The target was a bacterial addiction module toxin of the HicA family.

Target sequence: MKAQKTRDVLKYLKGLGWVYLRDGQGSHELWGMPDESVKASIPTGHREVSPGVLRQIQNAGVELPREWR

Starting antibody Fv, numbered sequentially along each chain: VH: QVQLVQSGAEVKKPGASVKVSCKAFGYTFTKYRMHWVRQAPGQGLEWVGWINPKYDFTNYAQKFQGRVTMTRDTSISTAYMELSRLRSDDTAVYYCARSSLREKSMEIWGQGTMVTVSS VL: DIQMTQSPSSVSASVGDRVTIACRASESVKNFLNWYQQRPGKAPQLLIYAASKLQSGVPSRFSGSGSGTDFTLTINSLQPEDFATYYCQQHYYRHNTFGGGTKLEIK

Predicted starting complex, target first:
Amino acid sequence: MKAQKTRDVLKYLKGLGWVYLRDGQGSHELWGMPDESVKASIPTGHREVSPGVLRQIQNAGVELPREWR
Amino acid sequence: QVQLVQSGAEVKKPGASVKVSCKAFGYTFTKYRMHWVRQAPGQGLEWVGWINPKYDFTNYAQKFQGRVTMTRDTSISTAYMELSRLRSDDTAVYYCARSSLREKSMEIWGQGTMVTVSS
Amino acid sequence: DIQMTQSPSSVSASVGDRVTIACRASESVKNFLNWYQQRPGKAPQLLIYAASKLQSGVPSRFSGSGSGTDFTLTINSLQPEDFATYYCQQHYYRHNTFGGGTKLEIK
Repeated sequence: MKAQKTRDVLKYLKGLGWVYLRDGQGSHELWGMPDESVKASIPTGHREVSPGVLRQIQNAGVELPREWR
Repeated sequence: QVQLVQSGAEVKKPGASVKVSCKAFGYTFTKYRMHWVRQAPGQGLEWVGWINPKYDFTNYAQKFQGRVTMTRDTSISTAYMELSRLRSDDTAVYYCARSSLREKSMEIWGQGTMVTVSS
Repeated sequence: DIQMTQSPSSVSASVGDRVTIACRASESVKNFLNWYQQRPGKAPQLLIYAASKLQSGVPSRFSGSGSGTDFTLTINSLQPEDFATYYCQQHYYRHNTFGGGTKLEIK
């Protein structure tokens, strides 16, 4: 899993129907489906999303692009 | 010096629209959310919404959905709030406020823009 | 949207007094609660964030406490510049909300 630009991660998730849900701690925001059936905490204040956070998104049930692996 | 400078007072008729600007100085404009908060004469603060200027996504209070549009021009470090189909109860001072990055609190405020809606 | 209820709506006090202002949320906002001061004719200023943390440059006579639904702002030993209106604000939920304000007046 390779770190990805936050812009690209948010664009991908928005394409899946994800929206901003609420604030988290620090620079994190909770994003997910409007019904919150799938959701994850994303550090939207960082330039890049770490491999650890990308794994959390994947574990929340999101299929990530093969290019990110 | 970090500051937010807003456009001047506006007088409008019911049914019109108003667009208030907020120019940012002294910091990286795209790094922080910009909130809009209004205050009717003699009344409390009311949150209108925020824009993330880097990613151009918005979050509006339910009361304003369908009537408010928040935009920005990153080339001139300026945020905008447009409110349509104005009513007399939209008469208020409209503030822009920059949130902090981590705590997401409104730490820097503009001077306010009076919008008067009268028939 | 959640409701933020401040009490009292106004309070009269003297320089040197201790004043406590309450803010209650209709649902838990955890510690995602801020306090603002607004002096007459001025824009609001941030006092407290994360329920209890003092903003830089704010005098230590201001303190915040609480979590979940019940929060307080306390001003120890009031100074003349403290006569203002105070607002709480939650940002835990998607749509932020302010309390109705508490006007602190000189007795």

All structures and binding effects here were model predictions, and experiments might show something different.

The first candidate, light F32L, was predicted to bind about as strongly as the starting design, which remained the running best. Light Phe32, in CDR-L1, had rested against target Asp23 and Gly24, whereas leucine kept only the contact with Asp23. A smaller hydrophobic side chain apparently covered enough of this surface to stand in for the ring.

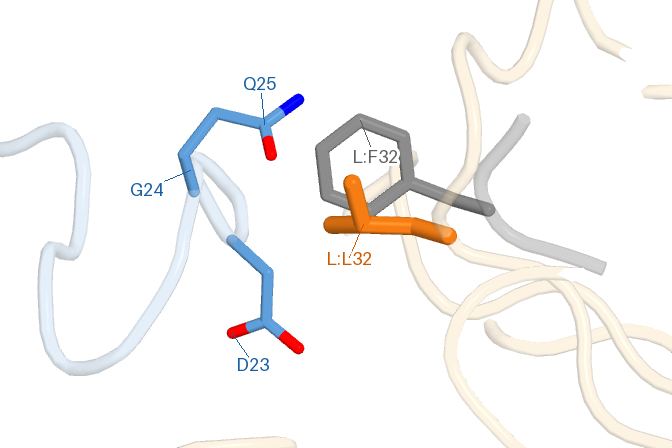
Light F32L beside target Asp23, Gly24 and Gln25, with the old side chain in gray, the new one in orange and target residues in blue. The close-ups each come from a single predicted structure, whose polar contacts are dashed; the text follows the consensus of the predictions, so the two can differ.

Heavy K54E was expected to improve binding, and it became part of the running best. Heavy Lys54, in CDR-H2, had only grazed target Arg7, another positive residue. Glutamate formed both a salt bridge and a backbone hydrogen bond with that arginine, and elsewhere heavy Lys104 gained a hydrogen bond to the backbone of target Gly24. Replacing a like charge with an opposite one was the likeliest source of the benefit.

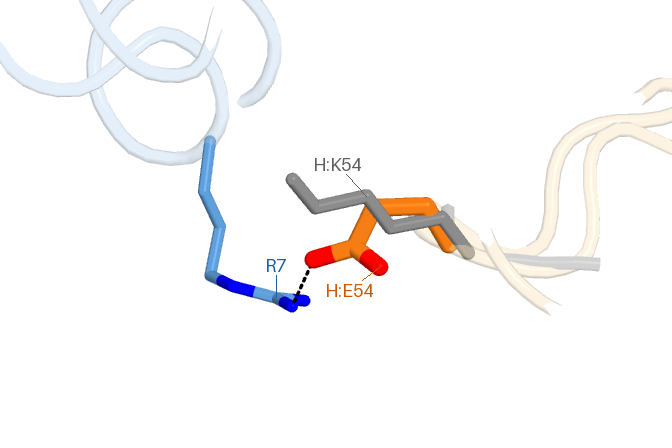
Heavy K54E beside target Arg7.

With heavy K104S, the binder underperformed the running best in the predictions, so lysine stayed. Heavy Lys104, in CDR-H3, had lain against target Asp23 and Ser27 while hydrogen bonding to the backbone of Gly24, Gly26 and His28. Serine offered only a hydrogen bond to Asp23. Lysine carries a charged hydrogen-bond donor on a long arm, well suited to backbone carbonyls, and serine probably could not reach them.

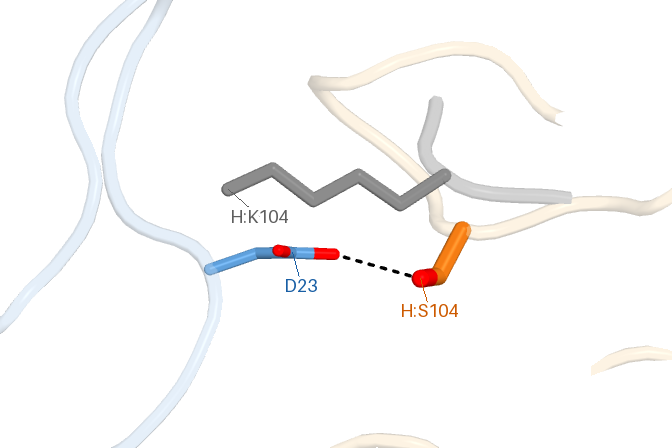
Heavy K104S near target Asp23, with the old binder laid onto the new pose.

Together, heavy Y55S and L101T rendered the binder less potent in the model, and neither was kept. Heavy Tyr55 had nestled against Thr6, Arg7 and Leu10 on a target helix, while serine merely brushed Arg7 and Leu10. At heavy position 101, both leucine and threonine made only glancing contact around target Gly26 and Ser27. Lost aromatic packing seemed the more likely cause, although the pairing left each edit's share unknown.

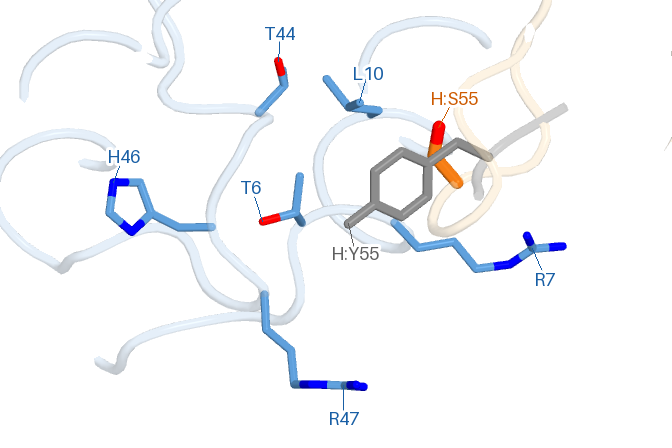
Heavy Y55S with target Thr6, Arg7, Leu10, Thr44, His46 and Arg47.

The heavy F57I candidate seemed, as modelled, to bind more strongly than the running best, and it took that place. Just before the edit, heavy Phe57 in CDR-H2 had leaned on target Trp31, and isoleucine did the same. The compact, branched side chain may have fitted the tryptophan more comfortably, but the contacts alone did not explain the gain.

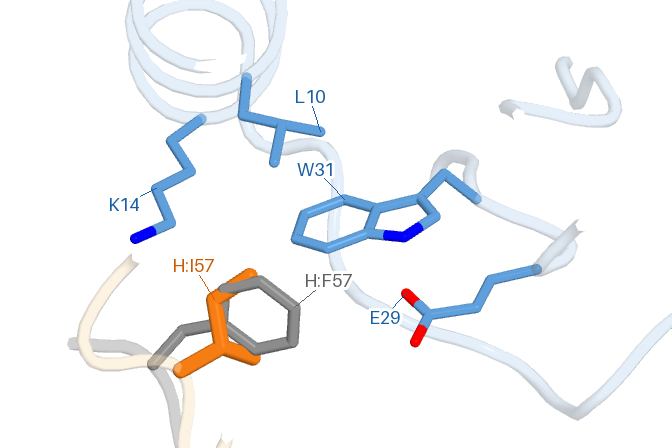
Heavy F57I among target Leu10, Lys14, Glu29 and Trp31.

Heavy K31D appeared to improve computed binding and was carried forward. Heavy Lys31, in CDR-H1, had lacked a stable partner, whereas aspartate made a salt bridge with target Arg47. New packing also arose between heavy Leu101 and target Gly45, and between light Phe32 and target Gln25. As at heavy position 54, trading a lysine for an acid near a target arginine plausibly improved the match of charges.

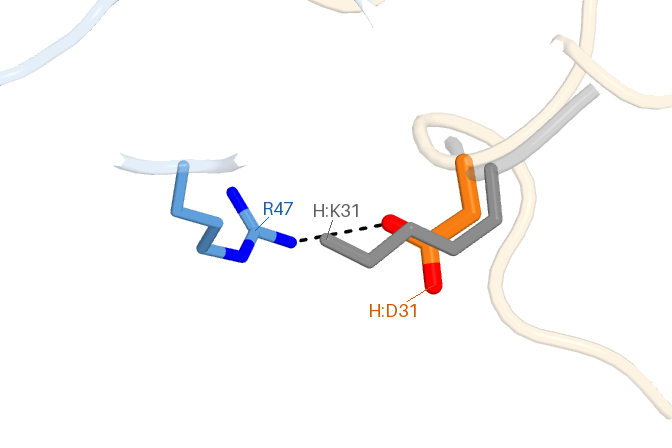
Heavy K31D beside target Arg47.

When light Y93S and H95E were assessed together, the candidate was predicted to bind more strongly, and both CDR-L3 edits joined the running best. Light Tyr93 had made no lasting contact, and serine only skimmed target Arg22. Neither histidine nor glutamate at light position 95 engaged the target steadily. These contacts gave no clear reason for the improvement, and neither edit could be credited alone.

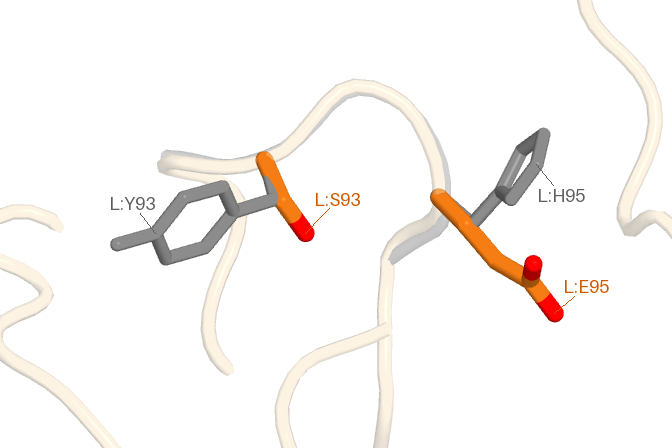
Light Y93S and H95E, with no target residue close enough to be drawn.

Light H91Y with Y92W was expected to weaken binding greatly, and the pair was dropped. Light His91 had hydrogen bonded to target Asp23, which tyrosine hardly reached. Light position 92 stayed at the fringe of target Arg22. Across the interface, heavy Glu54 lost its backbone hydrogen bond with target Arg7, and heavy Lys104 lost those to target Gly24 and His28. The larger rings may have shifted the whole binder, which would explain how light-chain edits disturbed heavy-chain contacts.

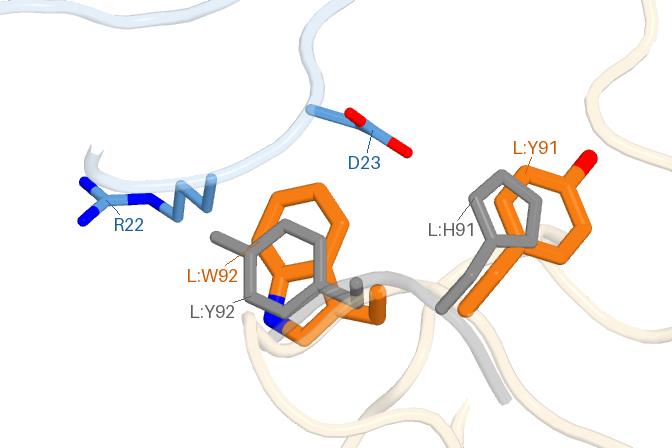
Light H91Y and Y92W beside target Arg22 and Asp23.

Carrying heavy I57T and light R94Y, the binder fell far short of the running best in predicted binding, and both edits were discarded. Threonine still met target Trp31, and tyrosine lay against target Tyr20 as light Arg94 had. Heavy Tyr55 gained a backbone hydrogen bond with target Lys14, while heavy Glu54 lost its own with Arg7. A less hydrophobic partner for Trp31, or the loss of the arginine, could have mattered, but the contacts did not account for so large a drop.

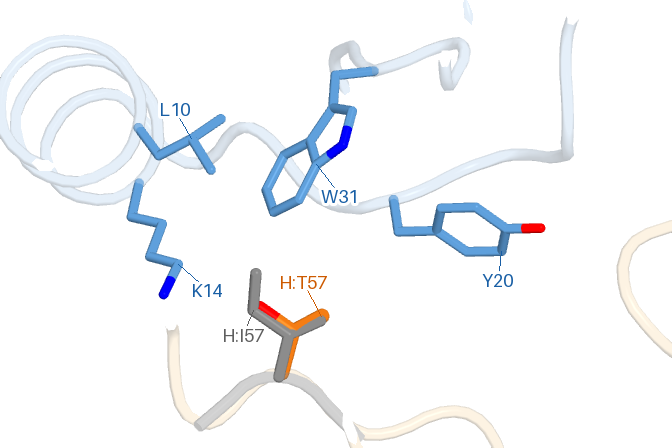
Heavy I57T among target Leu10, Lys14, Tyr20 and Trp31.

Light Y92R left the binder about equally potent in the model, and the running best was unchanged. Light Tyr92 had been in marginal contact with target Arg22 and Asp23. The new arginine put a positive charge close to Arg22, which would ordinarily be unfavorable. Perhaps these flexible side chains had enough room, or enough surrounding water, to soften the repulsion.

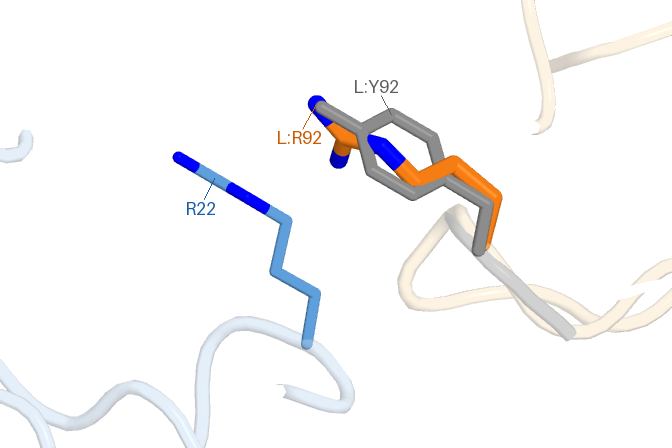
Light Y92R beside target Arg22.

The heavy R102S candidate seemed by prediction to bind about as strongly as the running best and was not adopted. Heavy Arg102, in CDR-H3, had pressed against target Gly26, while serine only brushed Gly26 and Ser27. Losing both length and charge at no evident cost suggested that this contact had contributed little. Sitting at the interface did not necessarily make a residue important.

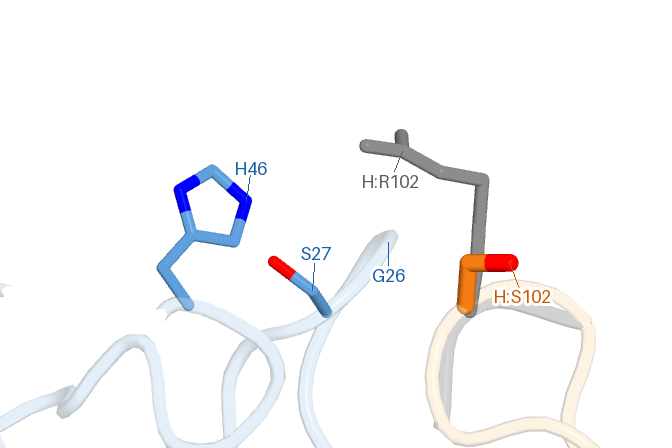
Heavy R102S near target Gly26, Ser27 and His46.

Heavy K104S, now made on the updated running best, appeared to impair modelled binding severely and was again set aside. Lysine's packing against target Asp23 and its hydrogen bonds to the backbone of Gly24, Gly26 and His28 gave way to a faint touch on Asp23. Heavy Leu101 also lost its packing with target Gly45, as did light Phe32 with Gln25. The penalty may have been larger this time because those newer contacts depended on the lysine holding the target loop in place.

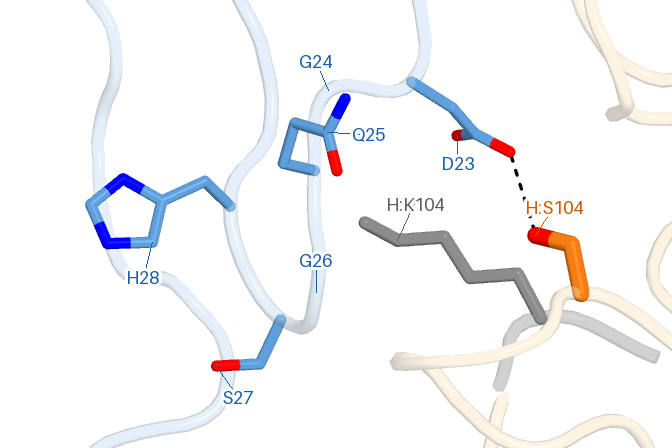
Heavy K104S with the target stretch from Asp23 to His28.

Assessed next, heavy E54D was computed to bind less strongly than the running best, so glutamate was retained. Aspartate preserved both the salt bridge and the backbone hydrogen bond with target Arg7, and heavy Ile57 even gained contact with target Lys14. The contacts therefore did not explain the loss. Being one methylene shorter, aspartate may have made the same bonds with poorer geometry.

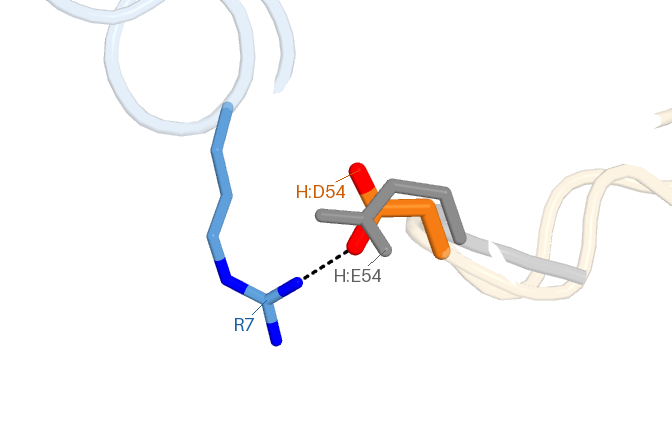
Heavy E54D beside target Arg7.

Light F32H was expected to weaken binding and was not carried forward. Light Phe32 by then covered target Asp23, Gly24 and Gln25, whereas histidine scarcely met Gly24. Since leucine had been tolerated here, albeit in the starting design, hydrophobic character seemed to matter more than having a ring. The more polar histidine was probably costlier to remove from water.

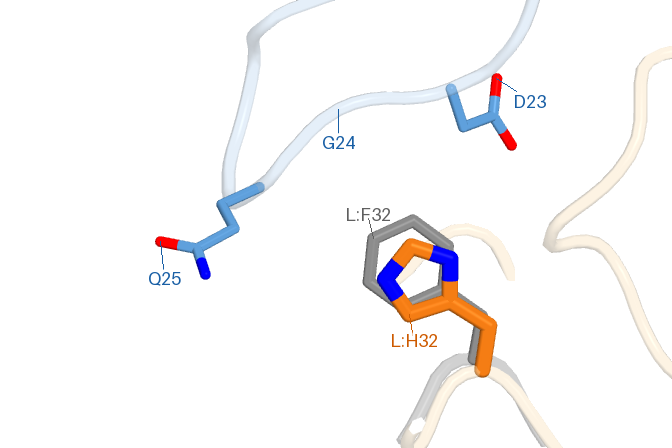
Light F32H beside target Asp23, Gly24 and Gln25.

With light Y92F, the binder performed like the running best in the predictions, and tyrosine stayed. Both rings made only slight contact with target Arg22 and Asp23, so the tyrosine hydroxyl appeared dispensable. Together with the neutral result for arginine, this suggested that light position 92 was a permissive site.

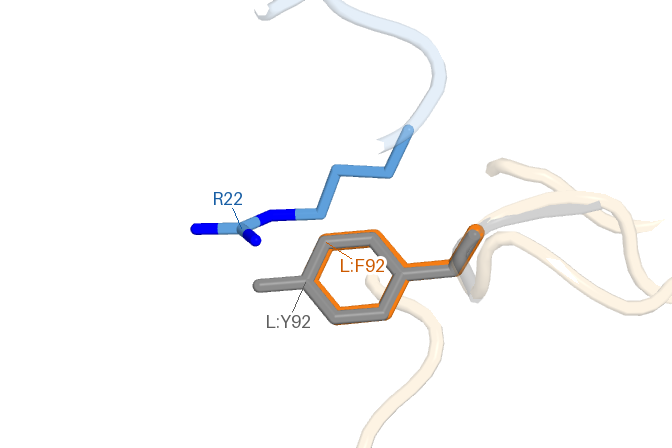
Light Y92F beside target Arg22.

Heavy Y55R made the binder less potent than the running best, as modelled, and was rejected. Of tyrosine's packing against target Thr6, Arg7 and Leu10, arginine retained only the part on Leu10. Neighboring heavy Glu54 also lost its salt bridge and backbone hydrogen bond with Arg7. The added positive charge may have repelled the target arginine or competed with it for the glutamate.

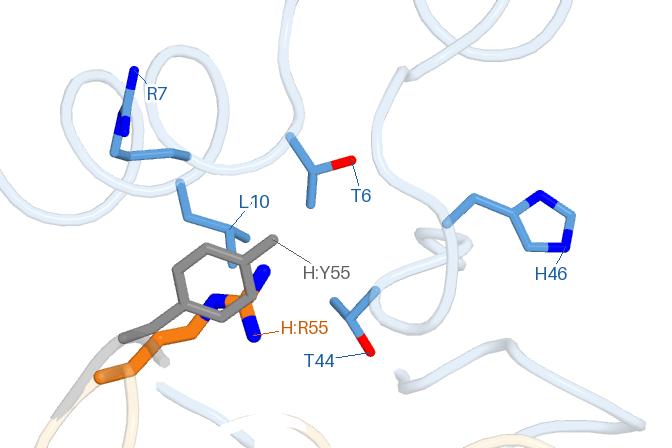
Heavy Y55R with target Thr6, Arg7, Leu10, Thr44 and His46.

The heavy Y55W candidate seemed, in the computation, to bind less strongly than the running best, which kept its tyrosine. Tryptophan covered the same target residues, Thr6, Arg7 and Leu10, but heavy Glu54 lost its backbone hydrogen bond with Arg7. The bulkier ring may have nudged CDR-H2 out of position. Among the residues tried here, tyrosine apparently best combined covering the helix with leaving its neighbor's bonds intact.

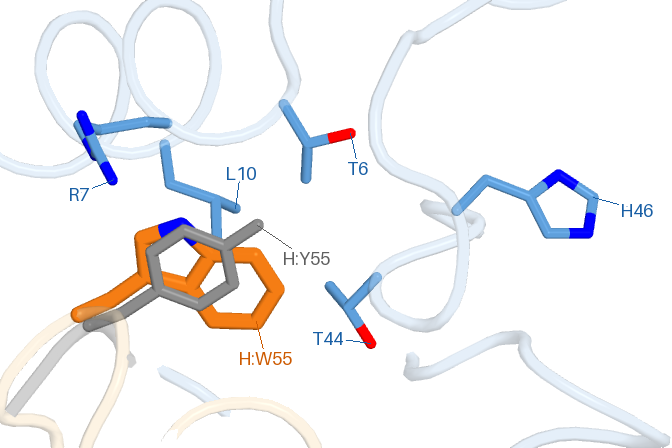
Heavy Y55W with target Thr6, Arg7, Leu10, Thr44 and His46.

Heavy K104E appeared to impair predicted binding drastically, and lysine remained. The candidate could not be placed reliably on the target, so there were no new contacts to interpret. Lysine had lain against target Asp23 and donated hydrogen bonds to the backbone of Gly24, Gly26 and His28. A glutamate side chain could not donate such bonds, and its negative charge would probably have been repelled by Asp23 and the carbonyl oxygens.

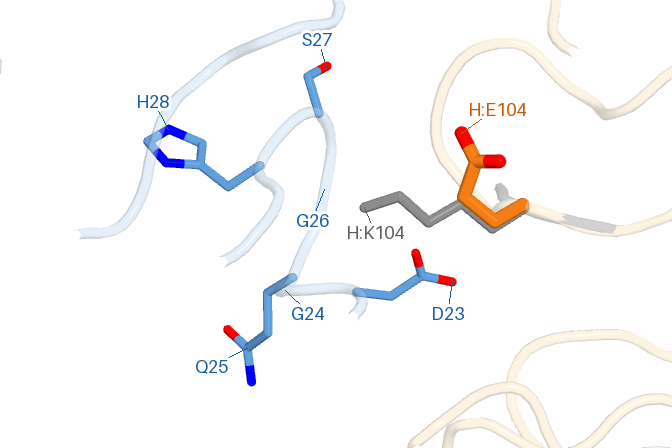
Heavy K104E with target Asp23 through His28, the candidate laid onto the earlier design's pose.

The best design overall carried heavy K31D, K54E and F57I together with light Y93S and H95E. It was predicted to bind far better than the starting design, and its interface was modelled with confidence.

Its sequence was: VH: QVQLVQSGAEVKKPGASVKVSCKAFGYTFTDYRMHWVRQAPGQGLEWVGWINPEYDITNYAQKFQGRVTMTRDTSISTAYMELSRLRSDDTAVYYCARSSLREKSMEIWGQGTMVTVSS VL: DIQMTQSPSSVSASVGDRVTIACRASESVKNFLNWYQQRPGKAPQLLIYAASKLQSGVPSRFSGSGSGTDFTLTINSLQPEDFATYYCQQHYSRENTFGGGTKLEIK

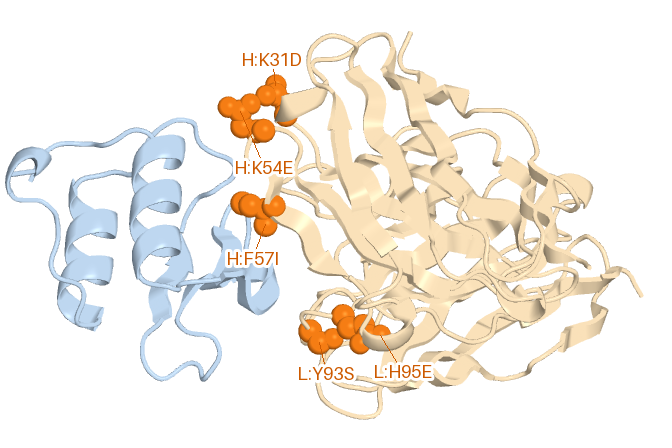
The whole final complex, with the target in pale blue, the binder in pale orange and the side chains that differ from the start as orange spheres.

Around the target stretch from Asp23 to Glu29, the predictions favored positive charge and hydrogen-bond donors. The clearest case was heavy Lys104, whose long side chain reached the target backbone. Heavy Arg33 formed salt bridges with target Asp23 and Glu29 but was never varied, and light His91 hydrogen bonded to Asp23 but was changed only in a pair. Beside them, light position 32 did best with a hydrophobic side chain.

At the target helix, the predictions favored glutamate at heavy 54 to pair with Arg7 and tyrosine at heavy 55 to cover Thr6, Arg7 and Leu10, with isoleucine at heavy 57 against nearby target Trp31. Aspartate was preferred to lysine at heavy 31, although its salt bridge with target Arg47 was not among the final contacts. Heavy Trp50, heavy Asn59 and light Arg94 lay against target Tyr20, their individual worth untested. Light Ser93 and Glu95 were favored as a pair for unclear reasons, while light 92 and heavy 102 offered room for variation.

The changes to avoid, according to the predictions, were a short or acidic residue at heavy 104, a positive charge at heavy 54 or 55, a shorter acid at heavy 54, a larger ring at heavy 55 and a polar ring at light 32. The same went for enlarging light 91 and 92 together, and for combining threonine at heavy 57 with tyrosine at light 94.